# Fitting a minibinder to the surface of RsmD

How does a small protein grip a surface where greasy and charged groups sit side by side? This site on RsmD, a bacterial 16S rRNA methyltransferase, combines glycine-rich loops, aromatic rings and positively charged side chains. A binder has to cover the nonpolar parts without cutting charges off from water or a partner.

The target sequence: MRVVAGKFGGRPLKTLDGKITRPTTDKVKGAIFNMIGPFFDGGRVLDLFSGSGSLAIEAISRGMDEAVLVERNRQAQVIILENIKMTKSEQQFHLLKMDANKAIGVVSGQFDLVLLDPPYAKEEIVKNITELEEAGLLSEDVMLVCETDKAVDLPEEISNFGIWKQKTYGISKVTVYVR

The starting binder, 66 residues long: MPTREEKILNLVWIFFFLLEIEPSPEMFEGMRQFMEQSSDEILDRLEEVFEEELEKQIEEDEEENQ

Modelled complex:
Amino acid sequence: MRVVAGKFGGRPLKTLDGKITRPTTDKVKGAIFNMIGPFFDGGRVLDLFSGSGSLAIEAISRGMDEAVLVERNRQAQVIILENIKMTKSEQQFHLLKMDANKAIGVVSGQFDLVLLDPPYAKEEIVKNITELEEAGLLSEDVMLVCETDKAVDLPEEISNFGIWKQKTYGISKVTVYVR
Amino acid sequence: MPTREEKILNLVWIFFFLLEIEPSPEMFEGMRQFMEQSSDEILDRLEEVFEEELEKQIEEDEEENQ
Repeated sequence: MRVVAGKFGGRPLKTLDGKITRPTTDKVKGAIFNMIGPFFDGGRVLDLFSGSGSLAIEAISRGMDEAVLVERNRQAQVIILENIKMTKSEQQFHLLKMDANKAIGVVSGQFDLVLLDPPYAKEEIVKNITELEEAGLLSEDVMLVCETDKAVDLPEEISNFGIWKQKTYGISKVTVYVR
Repeated sequence: MPTREEKILNLVWIFFFLLEIEPSPEMFEGMRQFMEQSSDEILDRLEEVFEEELEKQIEEDEEENQ
């Protein structure tokens, strides 16, 4: 895994398997940010299921100001901290060591980009988006980026959000909700 | 809508990424200047071509890892 573009472009990232990231994952990440960016003029990103932190780090590399990363798995938390340290921009990243539901209850302010890649996609995505909206955590112009297996069918609408873009990249399907 | 400069920067990053080349600063700037001289129509077409190639490589990588 590596950063595709921006101020950290080309830098290697550690993965949960402890090996260099497979090119497929990097290419899917590139495709996601082509769809929603390619660059940002500031803002805050929330990564609810951060894994290695790759997506949040890419967002900061491409011009986001601050990232809140949520990850409950201890091994993944260690990888996130190592990856953040390698950016030499640790102050832009805030790791919350908890599950997504608990994190929604403790974060504050508004987010302009939310990344959702949960292990059990459909019901959890709907629930998380609903809770984030009810908590007032989503800016007027927020993009909600959902990465799922291609077989997962997400609703056309969730709360006041509708599908803006949706595309399949290999076995992954990326759905972007906006209001 | 991305600006022309943002399109060019993204195209340069995707170009080297698809080739699996980590560009030197001189290589990056050379390609950026080449694309800067292209028309908006050519840049739009390059975006389409690079997106298609990215999708193709994703499918190829998944086939090899099966």

All structures and binding outcomes here are computed, not measured. Residues belong to the binder unless labelled as the target's.

The binder's helix 1 lies across the target's A5, N34 and F39, while helix 3 meets the target's K27, K167 and Y169. Each mutant is built from and compared with the baseline, the best design so far.

## 1. W13L

W13, on helix 1, rests against target A5 and G9. With leucine there, the design ranks far worse, and the model cannot place it reliably. Alanine and glycine leave the target's backbone exposed, and a broad ring probably covers it better than a small branched side chain.

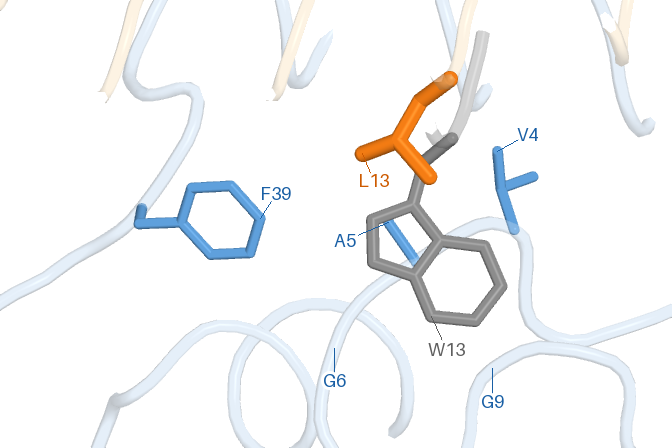
W13L near target A5, G9 and F39, with the old side chain gray, the new one orange and target residues blue. Each close-up shows one of several predicted models, with close polar atoms joined by dashes; a bond that most other predictions lack is treated as absent in the text.

## 2. F17R+E51D+D61E

F17, on helix 1, touches target V4, D26 and K27. On helix 3, E51 pairs with target K167 and hydrogen-bonds to target Y169, while D61 forms a salt bridge with target K27. The mutant ranks worse and has no dependable docked structure. Arginine beside a target lysine may be unfavorable, but the three effects cannot be separated.

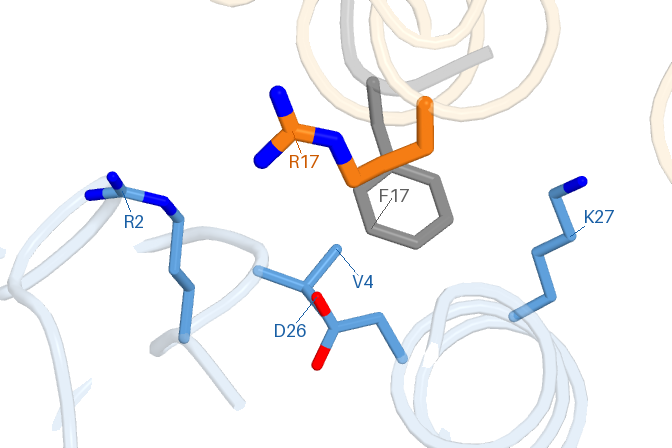
F17R beside target R2, V4, D26 and K27.

## 3. I14L+I58Y+E62A

I14 grazes target V4 and N34. On helix 3, I58 nestles among target K27, V28 and Y169, and E62 hydrogen-bonds to the backbone of target I171. Together these mutations rank far worse, leaving the binding geometry uncertain. Tyrosine could crowd the space that isoleucine fills, and alanine's side chain cannot hydrogen-bond. Either might contribute.

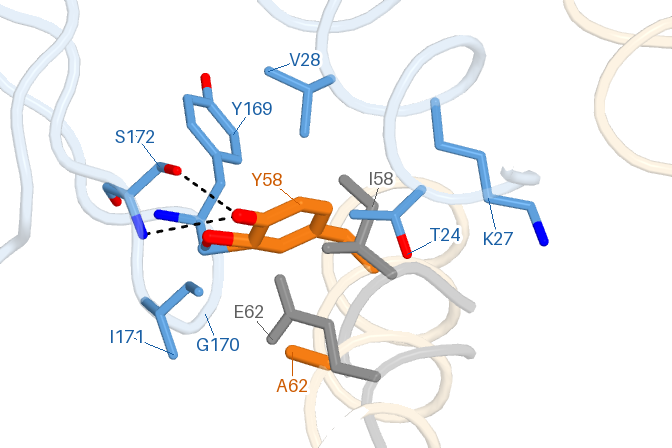
I58Y+E62A with target K27, V28, Y169 and I171.

## 4. N10Y

N10, on helix 1, hydrogen-bonds to target N34 and lies against target P38. Tyrosine ranks worse, and no convincing complex emerges. Its hydroxyl sits much farther from the backbone than asparagine's amide, so it may overshoot the partner.

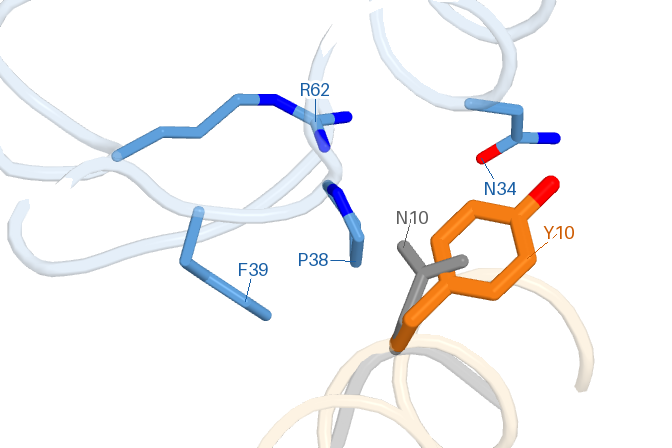
N10Y laid onto the baseline's pose, near target N34, P38, F39 and R62.

## 5. N10E+W13E+D61E

Glutamate replaces N10 beside target N34, W13 over target A5 and G9, and D61 at target K27. The result ranks far worse, with no trustworthy placement. Helix 1 gains two negative charges that may be costly to bury, though no single mutation can be blamed from this mutant.

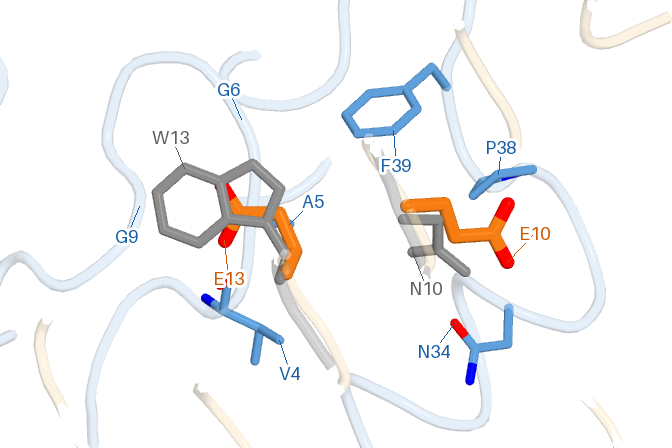
N10E+W13E laid onto the baseline's pose, near target A5, G9, N34 and P38.

## 6. D61E

D61 leans on target K27 and pairs with its charge. Lengthening it to glutamate leaves the ranking about the same. E61 keeps both interactions, suggesting that the flexible lysine accommodates either acid. The losses in mutants 2 and 5 therefore probably come from their other mutations.

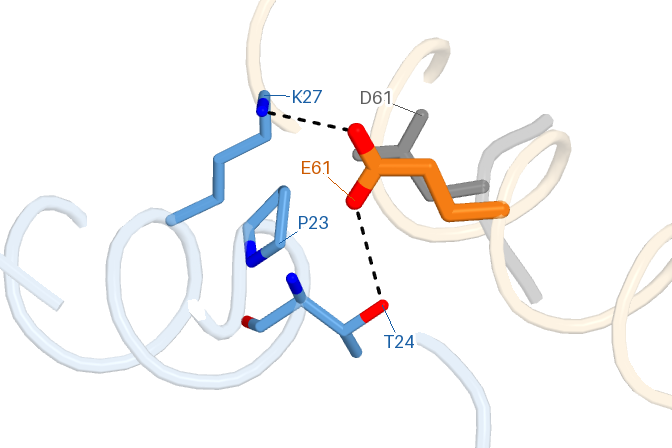
D61E beside target P23, T24 and K27.

## 7. W13E

Here only the tryptophan covering target A5 and G9 changes. The design ranks far worse and cannot be docked with confidence. Glutamate likely offers too little nonpolar surface, and this mutation alone would be enough to explain a loss like that of mutant 5.

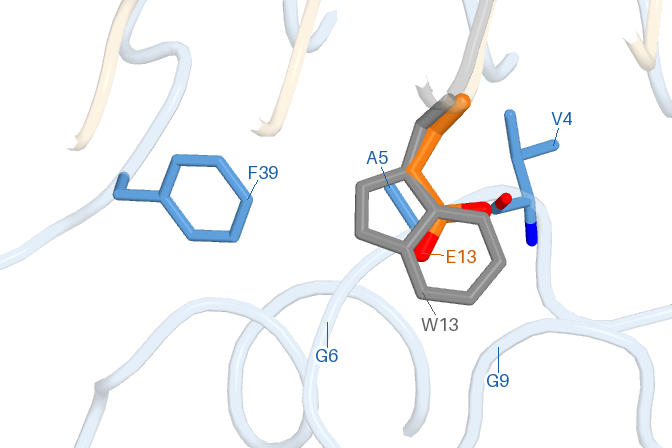
W13E near target V4, A5, G9 and F39.

## 8. E6I

E6, early in helix 1, sits against the ring of target F39. Isoleucine ranks worse, even though it touches both P38 and F39 on the target. The contacts do not explain the drop, but this position may prefer a side chain with a polar tip.

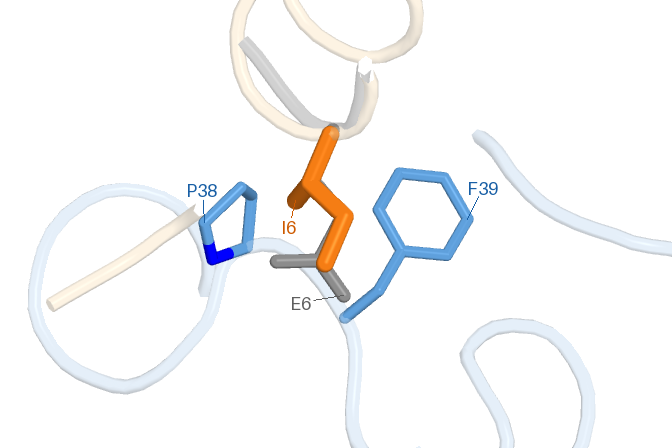
E6I with target P38 and F39.

## 9. E22Q

E22, in the loop after helix 1, only brushes target G10. Swapping its acid for an amide ranks far better, and this becomes the baseline. Q22 now settles against target G10. A neutral group may approach the backbone more easily in this design, although that small contact change hardly explains so large a gain.

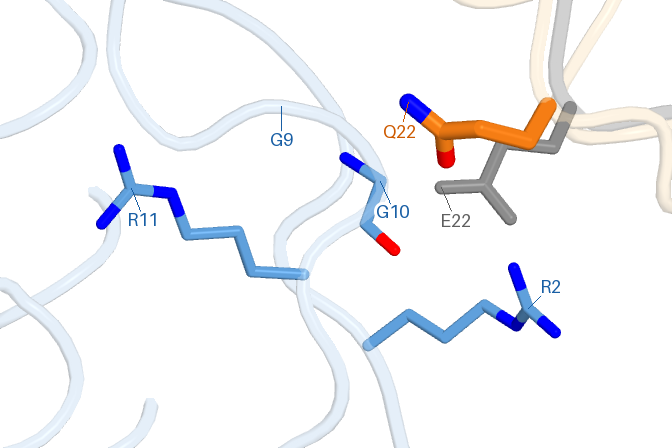
E22Q near target R2, G9, G10 and R11.

## 10. E6Q+I14L+E63R

E6 contacts target F39, I14 skims target V4 and N34, and E63 on helix 3 has no consistent partner. This combination ranks better, and all three mutations carry forward. Q6 stays on target F39, L14 remains a glancing contact, and R63 finds no lasting one. Nothing in these contacts reveals the source of the gain.

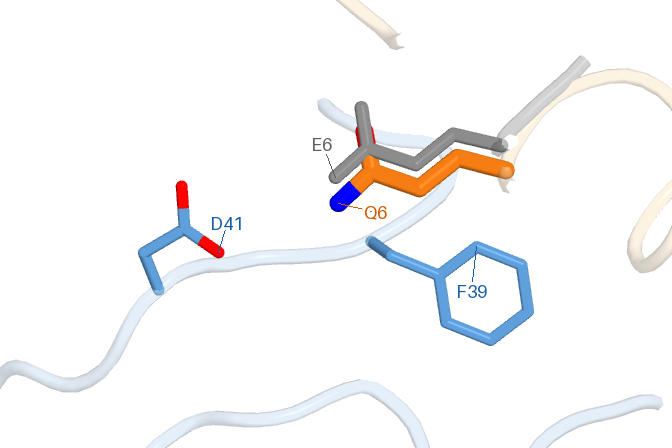
E6Q beside target F39 and D41.

## 11. N10K+F17W+Q22Y

In this baseline, N10 hydrogen-bonds to target N34 and R62, F17 touches target R2, V4, D26 and K27, and Q22 meets target G10. Replacing all three ranks far worse, and the model settles on no clear arrangement. Lysine may be repelled by target R62, or the bulkier residues at 17 and 22 may not fit.

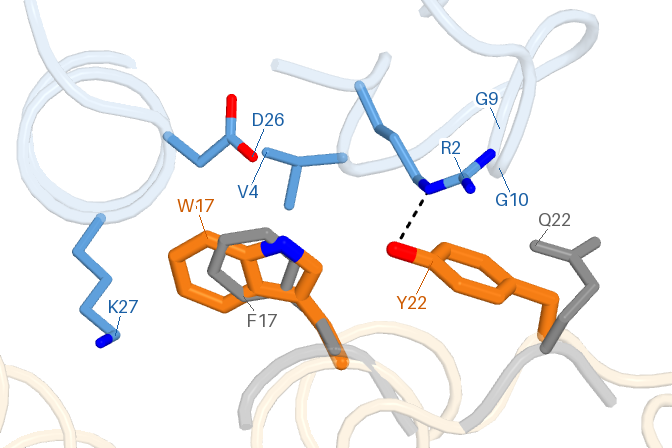
F17W+Q22Y with target R2, V4, G10, D26 and K27.

## 12. W13E

W13 still covers target A5 and G9 in the updated baseline. Once again, glutamate ranks far worse. E13 touches target A5 but not G9, and Q22 loses its contact with target G10. E20 gains a salt bridge and Q57 a hydrogen bond to target K27, but these apparently cannot make up for uncovering the glycine-rich loop.

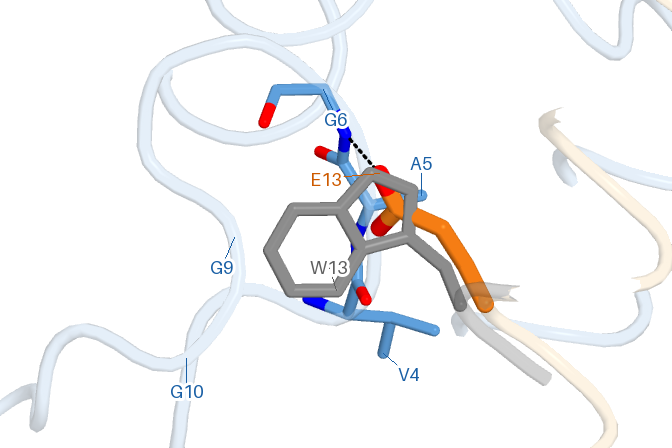
W13E beside target A5, G6, G9 and G10.

## 13. F17R+E20P+E51D

F17 spans target R2, V4, D26 and K27, loop residue E20 lightly touches target R2, and E51 here hydrogen-bonds to target N34. The mutant ranks far worse, with no reliable view of its contacts. Arginine brings positive charge to a spot flanked by it, and proline could distort the loop, but neither is tested alone.

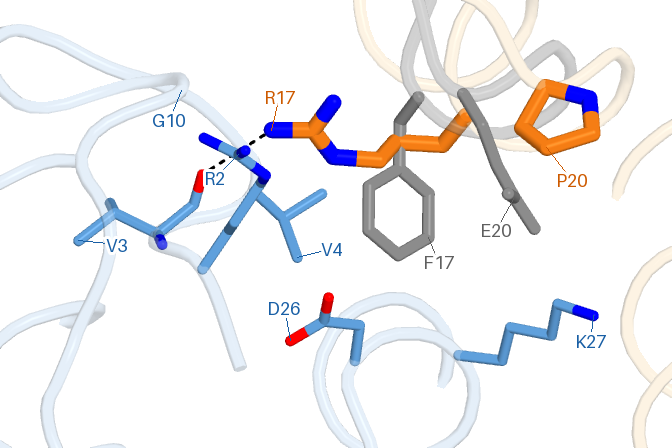
F17R+E20P near target R2, V4, D26 and K27.

## 14. W13Y+F17L+E47N

W13 lies on target A5 and G9, F17 reaches target R2, V4, D26 and K27, and E47 on helix 3 makes no lasting contact. The trio ranks better and becomes the baseline.

Y13 now bridges target A5 and F39, L17 keeps target D26 and K27, and N47 hydrogen-bonds to target N34 as E51 lets go of it. At target K27, E20 gains a salt bridge and Q57 a hydrogen bond, while D61 loses its close packing. Keeping a ring at 13 and a nonpolar residue at 17 plausibly permits this rearrangement, but the credit belongs to the set.

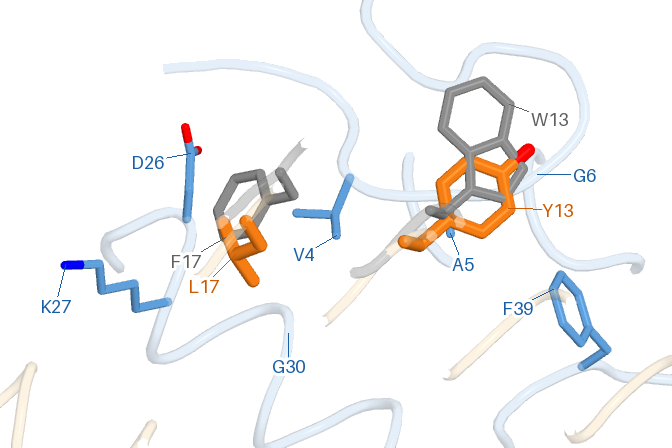
W13Y+F17L with target A5, D26, K27 and F39.

## 15. Y13K

Y13 sits between target A5 and F39. Lysine in its place ranks far worse. K13 keeps only target A5, and L9 also comes off target F39. E51 trades its bonds to target K167 and Y169 for one to target N34, which L14 now contacts too. Losing the ring seems to shift both helices.

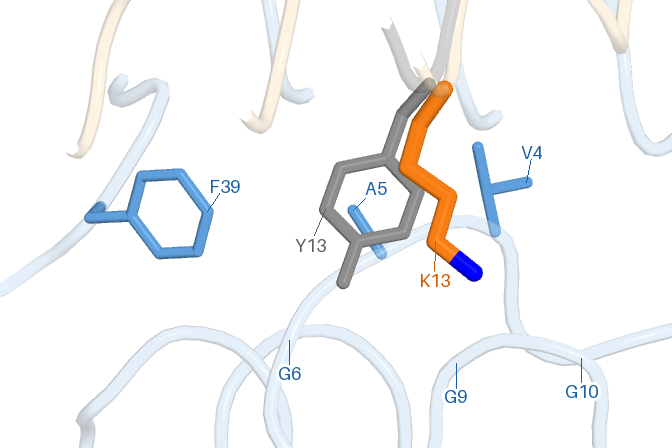
Y13K near target A5, G9 and F39.

## 16. E51D

E51 forms a salt bridge with target K167, and both touches and hydrogen-bonds to target Y169. The shorter aspartate ranks better and joins the baseline. D51 makes the same interactions, perhaps with less flexibility to surrender on binding. This turns suspicion toward F17R in mutants 2 and 13, although those have different backgrounds.

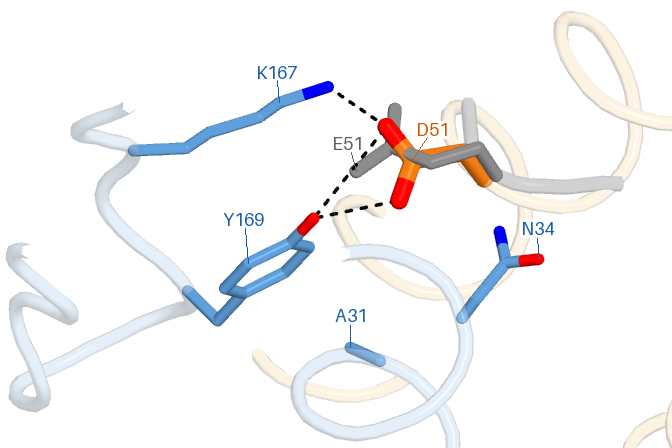
E51D with target A31, N34, K167 and Y169.

## 17. Q22E+S24T+K56R

By now Q22 only grazes target R2 and G10. Neither S24 in the loop nor K56 on helix 3 engages the target consistently. The ranking is essentially unchanged, so the baseline stays. E22 remains at the fringe, and T24 and R56 find no steady partners, which fits the small effect.

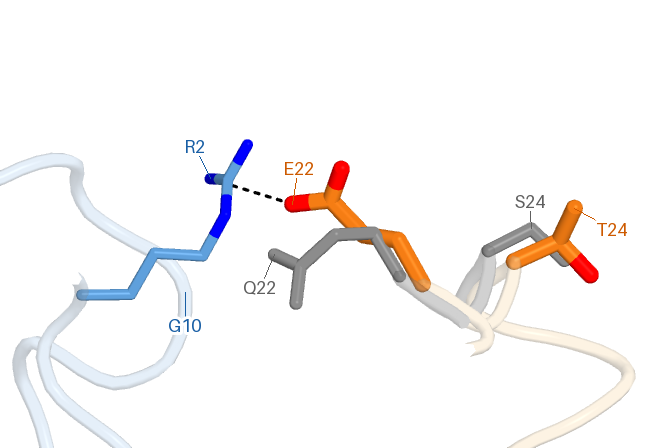
Q22E+S24T near target R2 and G10.

## 18. Q22E

Q22, at the edge of target R2 and G10, now reverts to glutamate on its own. This mutant ranks about level with the baseline and is not kept. E22 forms a salt bridge with target R2, which may offset the cost of its charge. Glutamine's large advantage in mutant 9 thus appears to depend on the surrounding design.

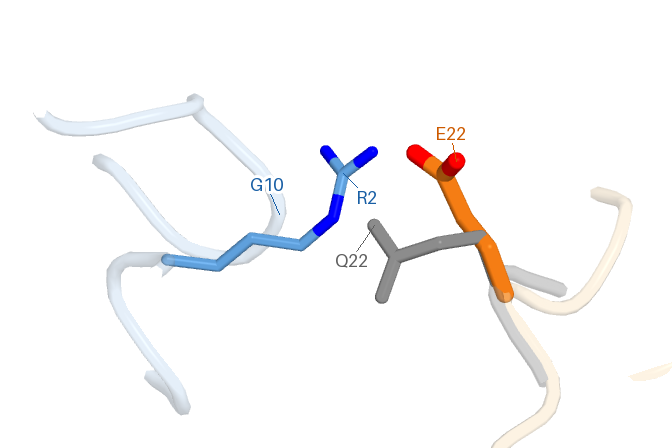
Q22E beside target R2 and G10.

## What RsmD wants from a binder

The best design is mutant 16, which carries E6Q+W13Y+I14L+F17L+E22Q+E47N+E51D+E63R. It ranks far better than the start, and its interface is predicted with confidence.

Its sequence: MPTREQKILNLVYLFFLLLEIQPSPEMFEGMRQFMEQSSDEILDRLNEVFDEELEKQIEEDERENQ

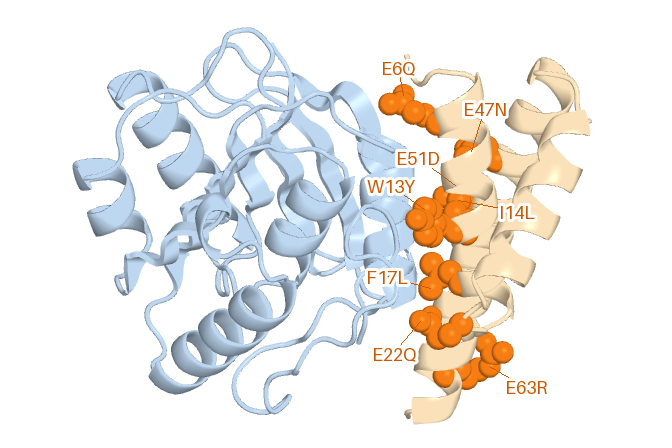
The final complex, with the target pale blue, the binder pale orange and side chains that differ from the start as orange spheres.

On helix 1, the predictions most clearly favor an aromatic ring at position 13, over target A5. They also favor a compact amide at 10 for target N34, and a polar-tipped residue at 6, which joins L9 against target F39. Position 17 accepts nonpolar phenylalanine or leucine beside target D26 and K27.

On helix 3, the modelled interface uses acids at 51 and 55 for target K167, with aspartate preferred at 51 in the final setting. L54 and I58 lie against target K27, while Q57, an acid at 61 and the loop's E20 meet its charged end. N47 hydrogen-bonds to target N34, and E62 to the backbone of target I171. Of these positions, only 51 and 61 are tested individually.

The predictions argue against leucine or a charge at 13, tyrosine at 10 and isoleucine at 6. Arginine at 17, tyrosine at 58 and alanine at 62 are suspect, but only from combined mutations. Overall, they favor a binder that covers the target's glycine-rich loop with a ring, offers short polar partners to its asparagine, and meets its lysines with acids.